# Antibody Fv variants against an HTH cro/C1-type domain

The target was a bacterial HTH cro/C1-type domain-containing protein: MSELSVAIGRLIRIRRMQEKITQESLALQCGIDRSYMGRIERGEVNLTVLKLYEIANILQVNPRELLP

The starting Fv, with VH and VL each numbered sequentially, was: VH: EVQLVESGGGLVQPGGSLRLSCAASGFTFSSFLMNWVRQAPGKGLEWVGEIKGKARGYTTHYAESVKGRFTISRDDSKNSLYLQMNSLKTEDTAVYYCARVFLGGGTYDYPEFASPPWGQGTTVTVSS VL: DIVMTQTPLSLSVTPGQPASISCKSSQSLEFEDDVDLLNWVLQKPGQSPQRLIYEASNRDSGVPDRFSGSGSGTDFTLKISRVEAEDVGVYYCMQDLGLPTFGQGTKLEIK

Co-folded model of the target and the binder:
């Protein structure tokens, strides 16, 4: 996993936790299972730009806030 | 560097009003939930209320002890948080702190997510 | 509201000796599997509060490794392996699972 993927995953987790959205709820809203969302947050997935924007929309943050 | 600076404290009579301000710098203020916390003389910390960021419609929540009397607002263009206190009581006497969200992200690898210091506080004294 | 109960409320320690502070919550602070939304906050004399520990056991940046947090669910502990003069102050546990609430505080003094 790259340093970029880890940074993005950590930022997703931080913003999700700030809104008290569970990992399961975020995964459901993204149409993926919780296990895959967990991999995203640990930086184990090379996330597409489109998925990043979808996550940002669900978290109601600017996508820029999920980039280091 | 993340900084929070409270102001507007003072002496006021019971039933009076006072408006506190908190100037923020060093982070994207509009993206963060902000809190007011108070500490009565010789007592512990008490959460007063919160205001969410722009993306969450600036929704507010309050402790029961202040609900209906206190109003939290913010002006993101001025990086400022406000606490309007009405119908003040002697039990509202305290040092008032503003604070950024309390949850996670305090890692040394990403300094912008380190826990910010609290402000130095501003003192409100409600006395006849 | 979630009630946070700390023991002891006061603690006097000889420098170099360990200290331990307990915090109990009226309900589980588990947000997800294995994530407890419990913080430890220190207020040194004449200063504003500062967070030491988040998510029950994670030290904030710059916090010495002699501080450690442990526990889960409703029972949490802050330990200081060797108390130093700079550690004096009031320690609060605080939860942010619901609307934030604090314990009563534990005053740590040097004997």
């Amino acid at each position: 996993m790259s340093e970029l993927s880890v940074a993005i995953g950590r930022l997703i987790r931080i913003r999700r936790m700030q809104e008290k959205i569970t990992q399961e709820s975020l995964a459901l809203q993204c149409g993926i299972d919780r296990s895959y969302m967990g991999r995203i947050e640990r930086g184990e997935v090379n996330l597409t730009v489109l998925k990043l924007y979808e996550i940002a929309n669900i978290l109601q943050v600017n996508p820029r806030e999920l980039l280091p | 560097e993340v900084q929070l600076v409270e102001s507007g404290g003072g002496l006021v009579q019971p039933g009076g009003s006072l408006r506190l301000s908190c100037a923020a710098s060093g982070f994207t203020f509009s993206s963060f939930l902000m809190n007011w916390v108070r500490q009565a003389p010789g007592k512990g910390l008490e959460w007063v209320g919160e205001i969410k960021g722009k993306a969450r419609g600036y929704t507010t929540h309050y402790a029961e002890s202040v609900k209906g009397r206190f109003t939290i607002s913010r002006d993101d263009s001025k990086n400022s948080l406000y606490l309007q206190m009405n119908s003040l009581k002697t039990e509202d006497t305290a040092v008032y702190y503003c604070a950024r969200v309390f949850l996670g992200g305090g890692t040394y690898d990403y300094p912008e997510f380190a826990s910010p210091p609290w402000g130095q506080g501003t003192t409100v004294t409600v006395s006849s | 509201d979630i009630v946070m109960t700390q023991t002891p409320l006061s603690l006097s320690v000889t420098p170099g000796q360990p200290a331990s502070i307990s915090c109990k919550s009226s309900q589980s602070l588990e947000f997800e599997d294995d994530v407890d939304l419990l913080n430890w906050v220190l207020q040194k004399p004449g200063q504003s509060p500062q967070r030491l520990i988040y998510e029950a056991s994670n030290r904030d940046s710059g916090v010495p490794d002699r501080f450690s947090g442990s526990g889960s669910g409703t029972d949490f502990t802050l330990k200081i392996s060797r108390v130093e003069a700079e550690d004096v102050g009031v320690y609060y546990c605080m939860q942010d699972l619901g609307l934030p609430t604090f314990g009563q505080g534990t005053k740590l003094e040097i004997k």

All structures were computed, and every gain or loss in binding was a model's prediction about the interface, not a measurement.

1. The first mutant combined VH S31Q in CDR-H1 with VL E32L in CDR-L1. The serine had hydrogen-bonded to target R15 and E65, while the glutamate had formed a salt bridge with target R16, rested against T22 and Q23, and hydrogen-bonded to the Q23 backbone. In silico, the pair greatly underperformed the starting design, which remained the current lead. The complex could not be modelled reliably. Losing either set of polar contacts could have been responsible.

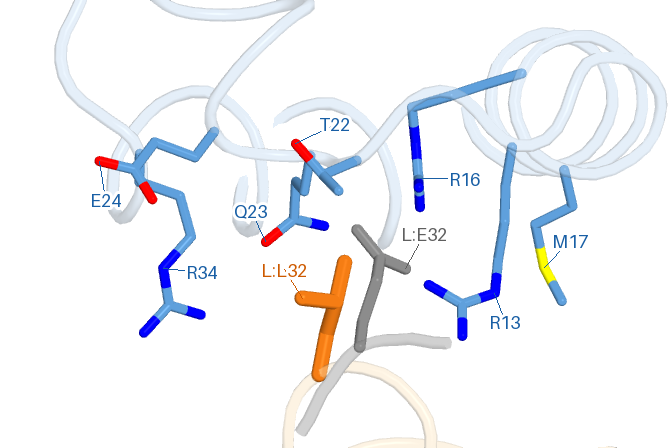
VL E32L is shown with the old side chain gray, the new one orange, and target residues including R16, T22 and Q23 blue. Each close-up shows one of several predicted models, with close polar atoms joined by dashes; the text goes by what most predictions agree on, which may be fewer bonds.

2. VH L33W enlarged a CDR-H1 residue that had no consistent contact with the target. This mutant roughly matched the current lead and was not kept. The tryptophan lay against target Q18 and E19, with a backbone hydrogen bond to Q18, and VH E112 met target L11. However, VL D96 lost its salt bridge to target K20, so gains and losses may have cancelled.

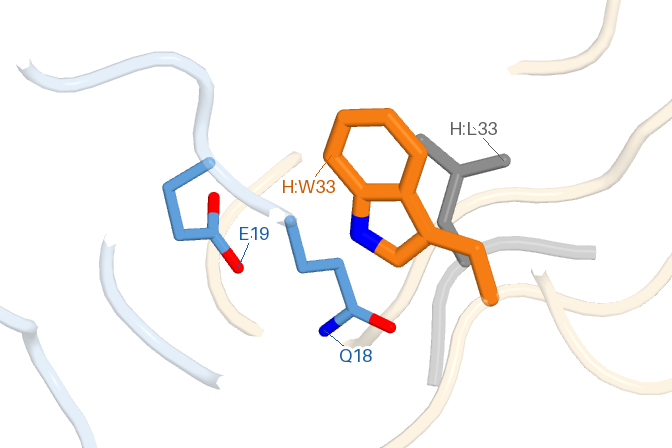
VH L33W is shown beside target Q18 and E19.

3. VH S31N and VL E32H again replaced the serine that bonded to target R15 and E65 and the glutamate that paired with target R16. The mutant underperformed by a wide margin in silico and gave no dependable structure. Histidine could not supply a negative charge opposite the arginine, a plausible cost, although the serine change may also have mattered.

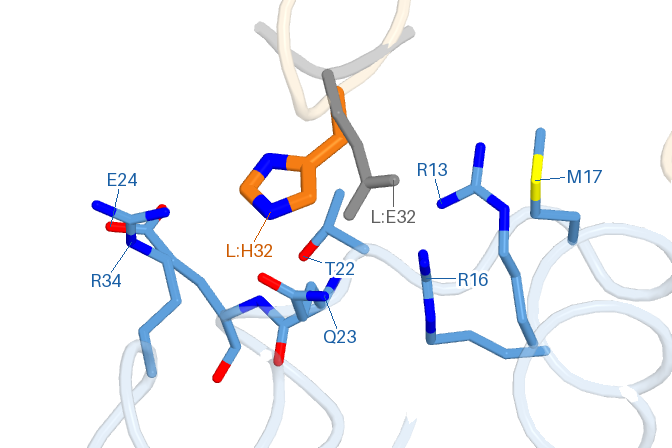
VL E32H is shown near target R16, T22 and Q23.

4. Next came VL V35L in CDR-L1 and VL D96Y in CDR-L3. The valine had only grazed target R13 and M17, whereas the aspartate had held target K20 through a salt bridge and a backbone hydrogen bond. Together the changes underperformed the current lead in silico. Their contacts were uncertain, but removing the lysine's charge partner or adding bulk at either site could have explained the decline.

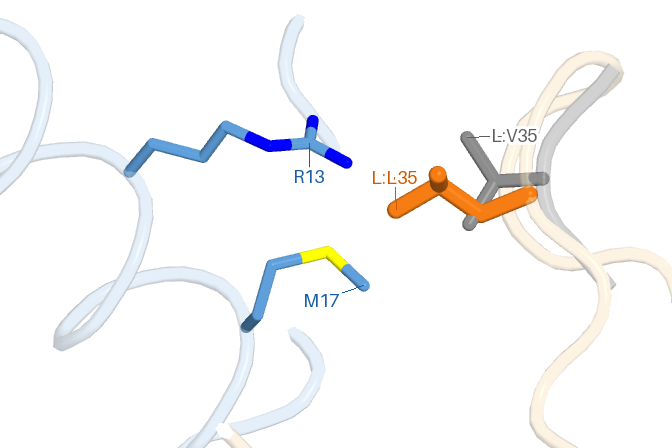
VL V35L is overlaid on the earlier design's pose beside target R13 and M17.

5. VL L37N altered a CDR-L1 leucine that had just brushed target M17. This single change underperformed severely in silico, leaving the Fv without a reliable placement. So light a contact did not explain so large a loss. Perhaps the nonpolar leucine supported the loop in a way that polar asparagine could not.

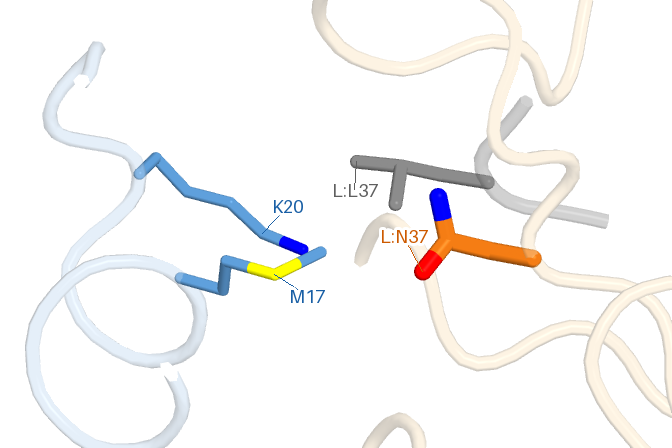
VL L37N is shown with target M17 and K20.

6. VH L33W was paired with VH L103S in CDR-H3. The first leucine had made no lasting contact, and the second had leaned on target Q18 and K20. The mutant far outperformed the starting design in silico and became the current lead. The tryptophan packed against target E19 and K20, the serine skimmed M17, Q18 and K20, and VH F32 lost contact with target R15. Since the tryptophan alone had made little difference, the gain seemed to need the serine, by itself or in combination. A polar residue may have suited these largely polar neighbours better than leucine.

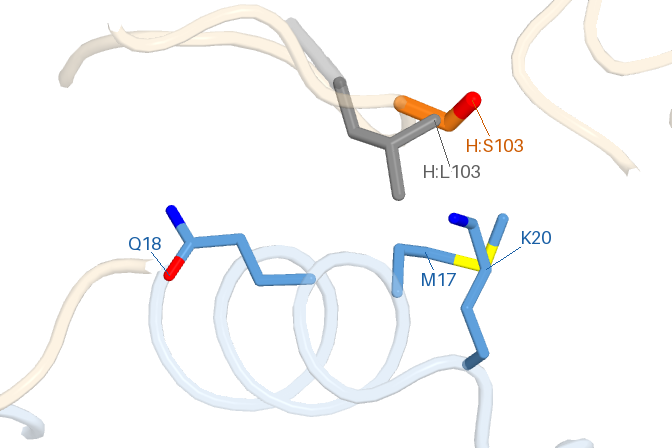
VH L103S is shown alongside target M17, Q18 and K20.

7. VH F32M changed a CDR-H1 ring resting on target Q18, and VH Y108N changed a CDR-H3 residue with no regular target partner. Performance in silico was essentially unchanged, and neither was retained. The methionine only grazed target R15 and Q18, and the asparagine stayed unengaged, suggesting that neither ring was essential.

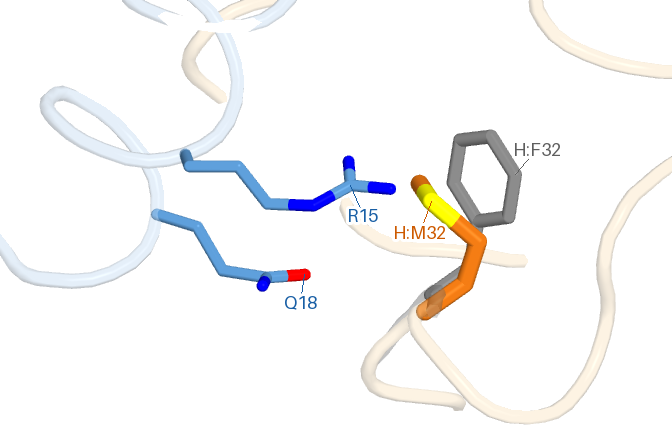
VH F32M is shown near target R15 and Q18, with the old binder overlaid on the new pose.

8. VH A55L in CDR-H2 came with VL F31R in CDR-L1. The alanine had touched target Q60, and the phenylalanine had lain across target M17, K20, I21 and T22. In silico this mutant heavily underperformed, and no trustworthy arrangement emerged. Arginine may have lost the ring's packing while bringing positive charge to an already basic patch, or leucine may have crowded target Q60.

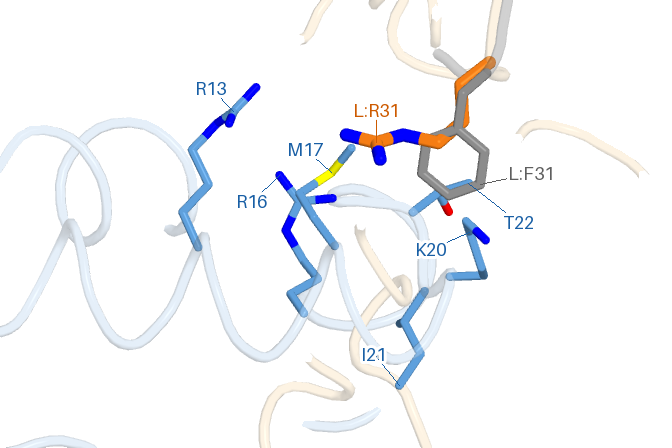
VL F31R is overlaid on the earlier design's pose near target M17, K20, I21 and T22.

9. VH S103L restored leucine where serine had skimmed target M17, Q18 and K20, while VL E32S removed the glutamate bonded to target R16 and the Q23 backbone. The combination greatly underperformed the current lead in silico. Its geometry was unresolved, and both the returning leucine and the missing salt bridge were plausible causes.

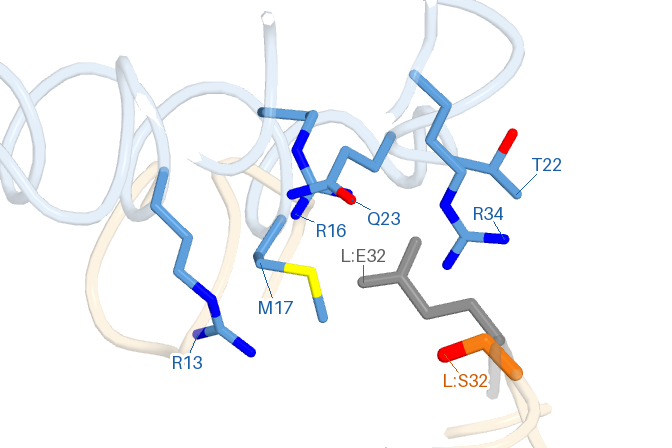
VL E32S is overlaid on the earlier design's pose near target R16, T22 and Q23.

10. VH G53K put a long, positive side chain on a CDR-H2 position that had lacked any stable target contact. It outperformed in silico and was carried into the current lead. The lysine formed a salt bridge with target E19, packed against E19 and Q60, and hydrogen-bonded to the backbones of L59 and Q60. Elsewhere, VH F32, S103 and Y110 gained packing on target R15, K20 and L11, respectively. The benefit probably came from reaching an acid and backbone carbonyls that glycine could not.

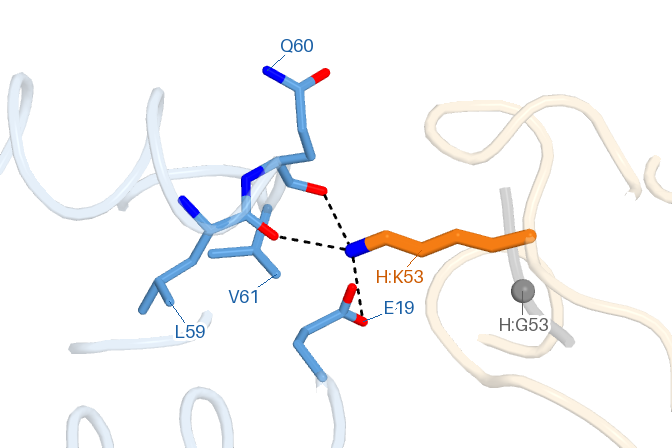
VH G53K is shown with target E19, L59, Q60 and V61.

11. VH S103H replaced the serine that now rested against target K20. The mutant ran about level with the current lead and was set aside. Histidine packed against target Q18 and K20 and hydrogen-bonded to the Q18 backbone. Other contacts shifted both ways, with the bond to the target L59 backbone passing from VH K53 to VH R56. Tolerance of histidine suggested that polarity mattered more here than small size.

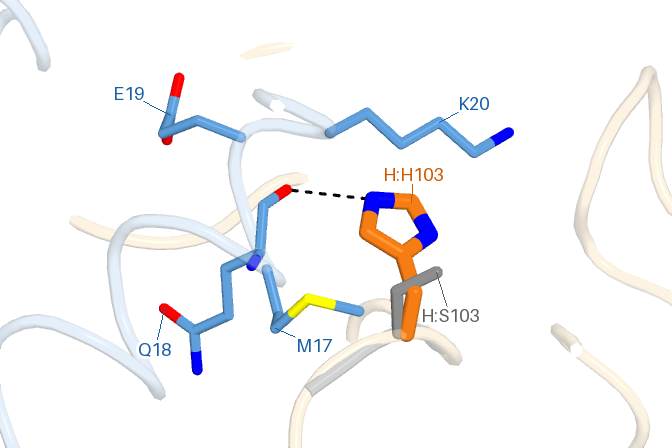
VH S103H is shown beside target M17, Q18, E19 and K20.

12. VH W33F was combined with VL D96I. The tryptophan had covered target E19 and K20 and hydrogen-bonded to E19, and the aspartate had met K20 through packing and a backbone hydrogen bond. This pair underperformed in silico. Phenylalanine kept only the packing on target E19, and isoleucine only the backbone bond. VH K53 and V101 also lost packing, although CDR-H3 gained other contacts. The smaller ring, the loss of an acid beside target K20, or both were likely responsible.

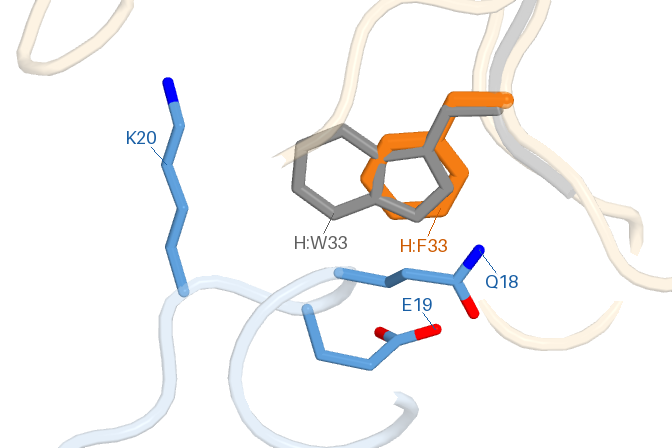
VH W33F is shown with target Q18, E19 and K20.

13. VH T107D in CDR-H3 accompanied VL D33P in CDR-L1. The threonine had made no persistent contact, while the aspartate had formed a salt bridge with target R34. Outperforming in silico, the mutant became the current lead with both changes. The new aspartate merely approached target R10, the proline brushed R34, and VH R56 gained a hydrogen bond to target Q60. These contacts did not readily explain the gain. Longer-range attraction to target R10 or a stiffer CDR-L1 might have contributed.

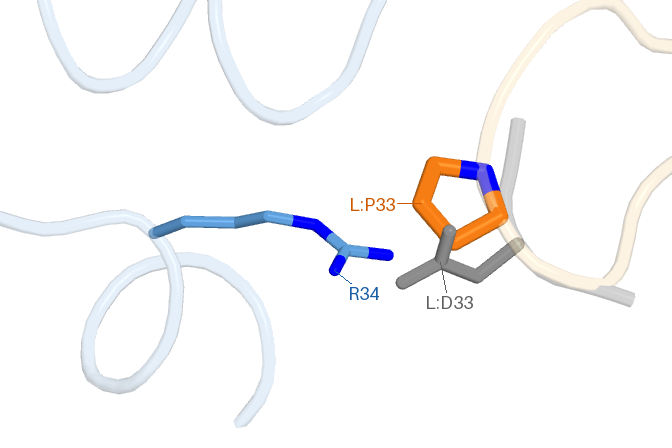
VL D33P is shown beside target R34.

14. VH D109G removed a CDR-H3 side chain that had not steadily engaged the target. The computed result was much the same, so the aspartate stayed. Glycine found no lasting contact either, consistent with a position that contributed little to the interface.

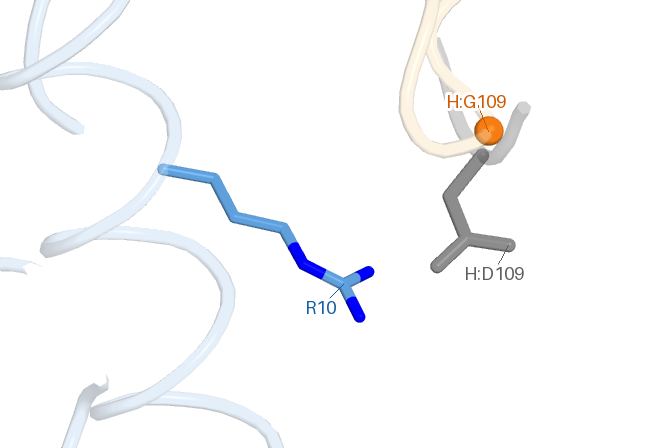
VH D109G is shown with target R10.

15. VH K53L and VL E32W exchanged two charged residues for hydrophobic ones. The lysine had engaged target E19 and Q60, and the glutamate target R16, T22 and Q23. The mutant underperformed sharply in silico and could not be placed with confidence. Giving up two salt bridges and their accompanying hydrogen bonds was the likely reason, though each change's share was unknown.

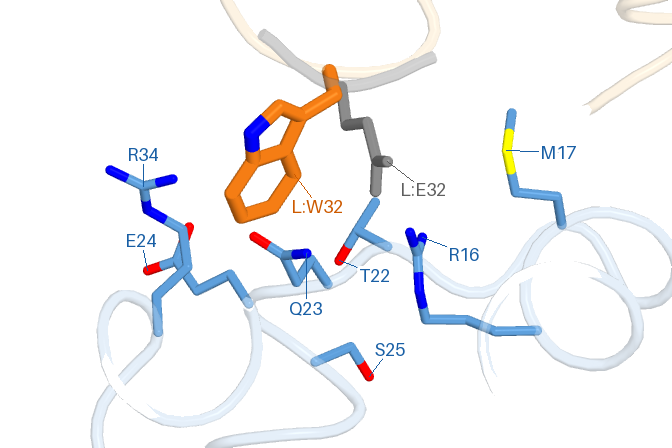
VL E32W is shown near target R16, T22 and Q23.

16. VL F31W enlarged the ring lying over target M17, K20, I21 and T22, and VL E32D shortened the acid paired with target R16. They performed on a par with the current lead and were not adopted. Tryptophan kept the same packing partners and added a hydrogen bond to the target I21 backbone. Aspartate preserved the salt bridge and the bond to the target Q23 backbone. Conserving aromatic character and negative charge was apparently enough.

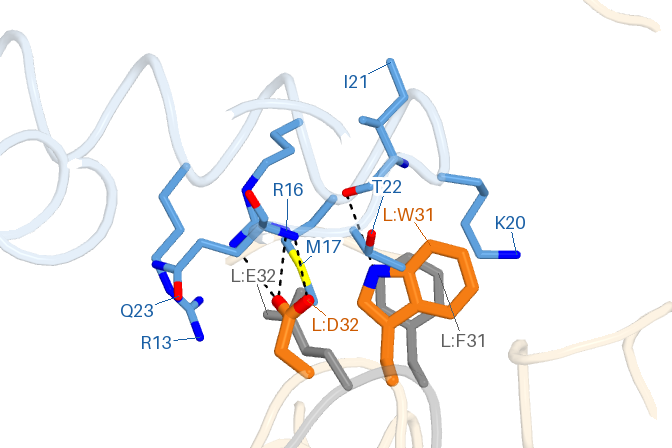
VL F31W and VL E32D are shown with target R16, M17, K20, I21, T22 and Q23.

17. VH F113L replaced a CDR-H3 ring seated on the target helix at L11, I14 and R15. In silico it was about even with the current lead, which kept its phenylalanine. Leucine still covered target L11 and I14, though not R15, and VH R56 lost its hydrogen bond to target Q60. This patch seemed to accept an aliphatic side chain as readily as an aromatic one.

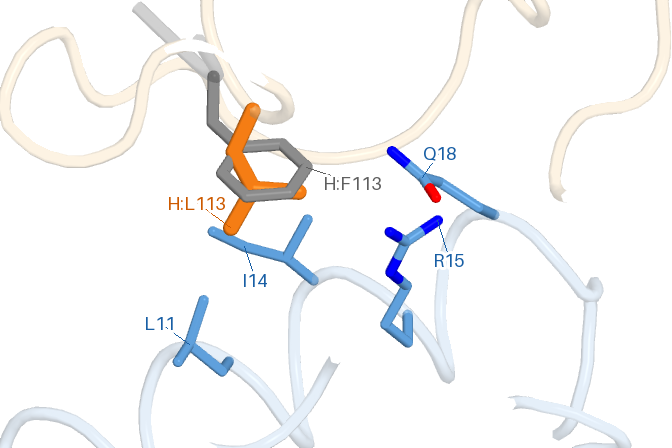
VH F113L is shown against target L11, I14, R15 and Q18.

18. VL E32D was joined by VL P33E. The original glutamate had contacted target R16, T22 and Q23, and the proline had lightly touched R34. The mutant neither outperformed nor underperformed appreciably in silico, and it was not kept. Aspartate maintained the glutamate's contacts, VL E33 formed a salt bridge with target R34, and VL E55 gained packing on target M17. A charge partner for target R34 therefore appeared optional.

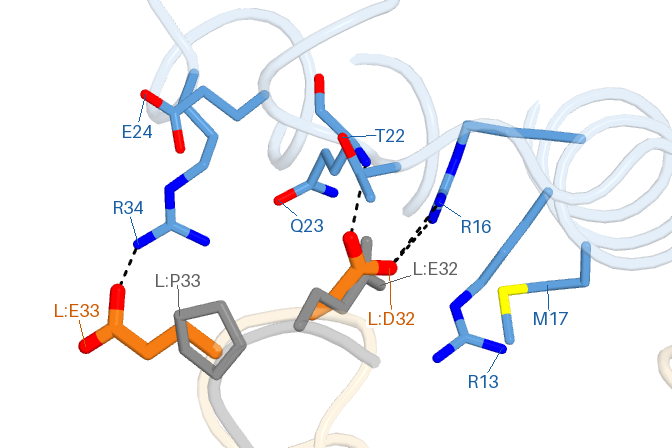
VL E32D and VL P33E are shown near target R16, T22, Q23 and R34.

The best design overall was mutant 13, which carried VH L33W, G53K, L103S and T107D together with VL D33P. It far outperformed the start in silico, and its interface was predicted with confidence.

Its sequence was: VH: EVQLVESGGGLVQPGGSLRLSCAASGFTFSSFWMNWVRQAPGKGLEWVGEIKKKARGYTTHYAESVKGRFTISRDDSKNSLYLQMNSLKTEDTAVYYCARVFSGGGDYDYPEFASPPWGQGTTVTVSS VL: DIVMTQTPLSLSVTPGQPASISCKSSQSLEFEPDVDLLNWVLQKPGQSPQRLIYEASNRDSGVPDRFSGSGSGTDFTLKISRVEAEDVGVYYCMQDLGLPTFGQGTKLEIK

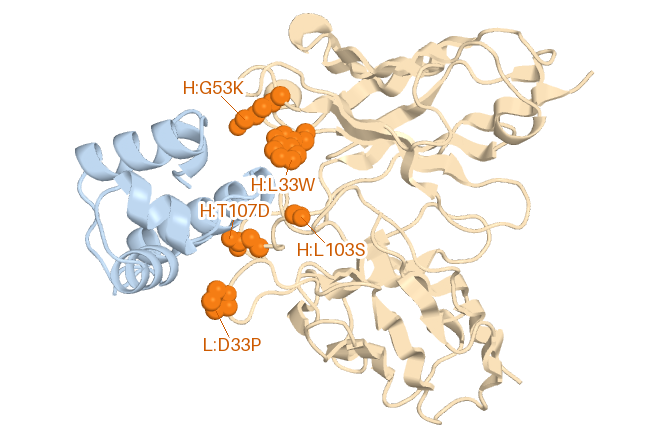
The final complex is shown with the target pale blue, the binder pale orange, and side chains that differ from the start as orange spheres.

The predictions favored a binder that complemented the charges along the target stretch from R13 to Q23. That meant an acid at VL 32, either glutamate or aspartate, for target R16, along with VL D96 for target K20 and VL E55, which was never varied, for target R13. Around target E19 and Q60, they favored lysine at VH 53, the only change to improve the prediction when made alone, beside the existing VH R56.

For packing, the models favored an aromatic residue at VL 31, phenylalanine or leucine at VH 113, and tryptophan at VH 33 together with a polar serine or histidine at VH 103. The best design also kept small residues at VH 31 and VH 55, and leucine at VL 37, which ended up against target K20.

The clearest change to avoid was asparagine at VL 37. Mutants that removed the acid at VL 32 or VL 96, or put arginine at VL 31, also underperformed in silico, although each carried a second change. Extra contacts alone, including a salt bridge to target R34, did not guarantee better predicted binding.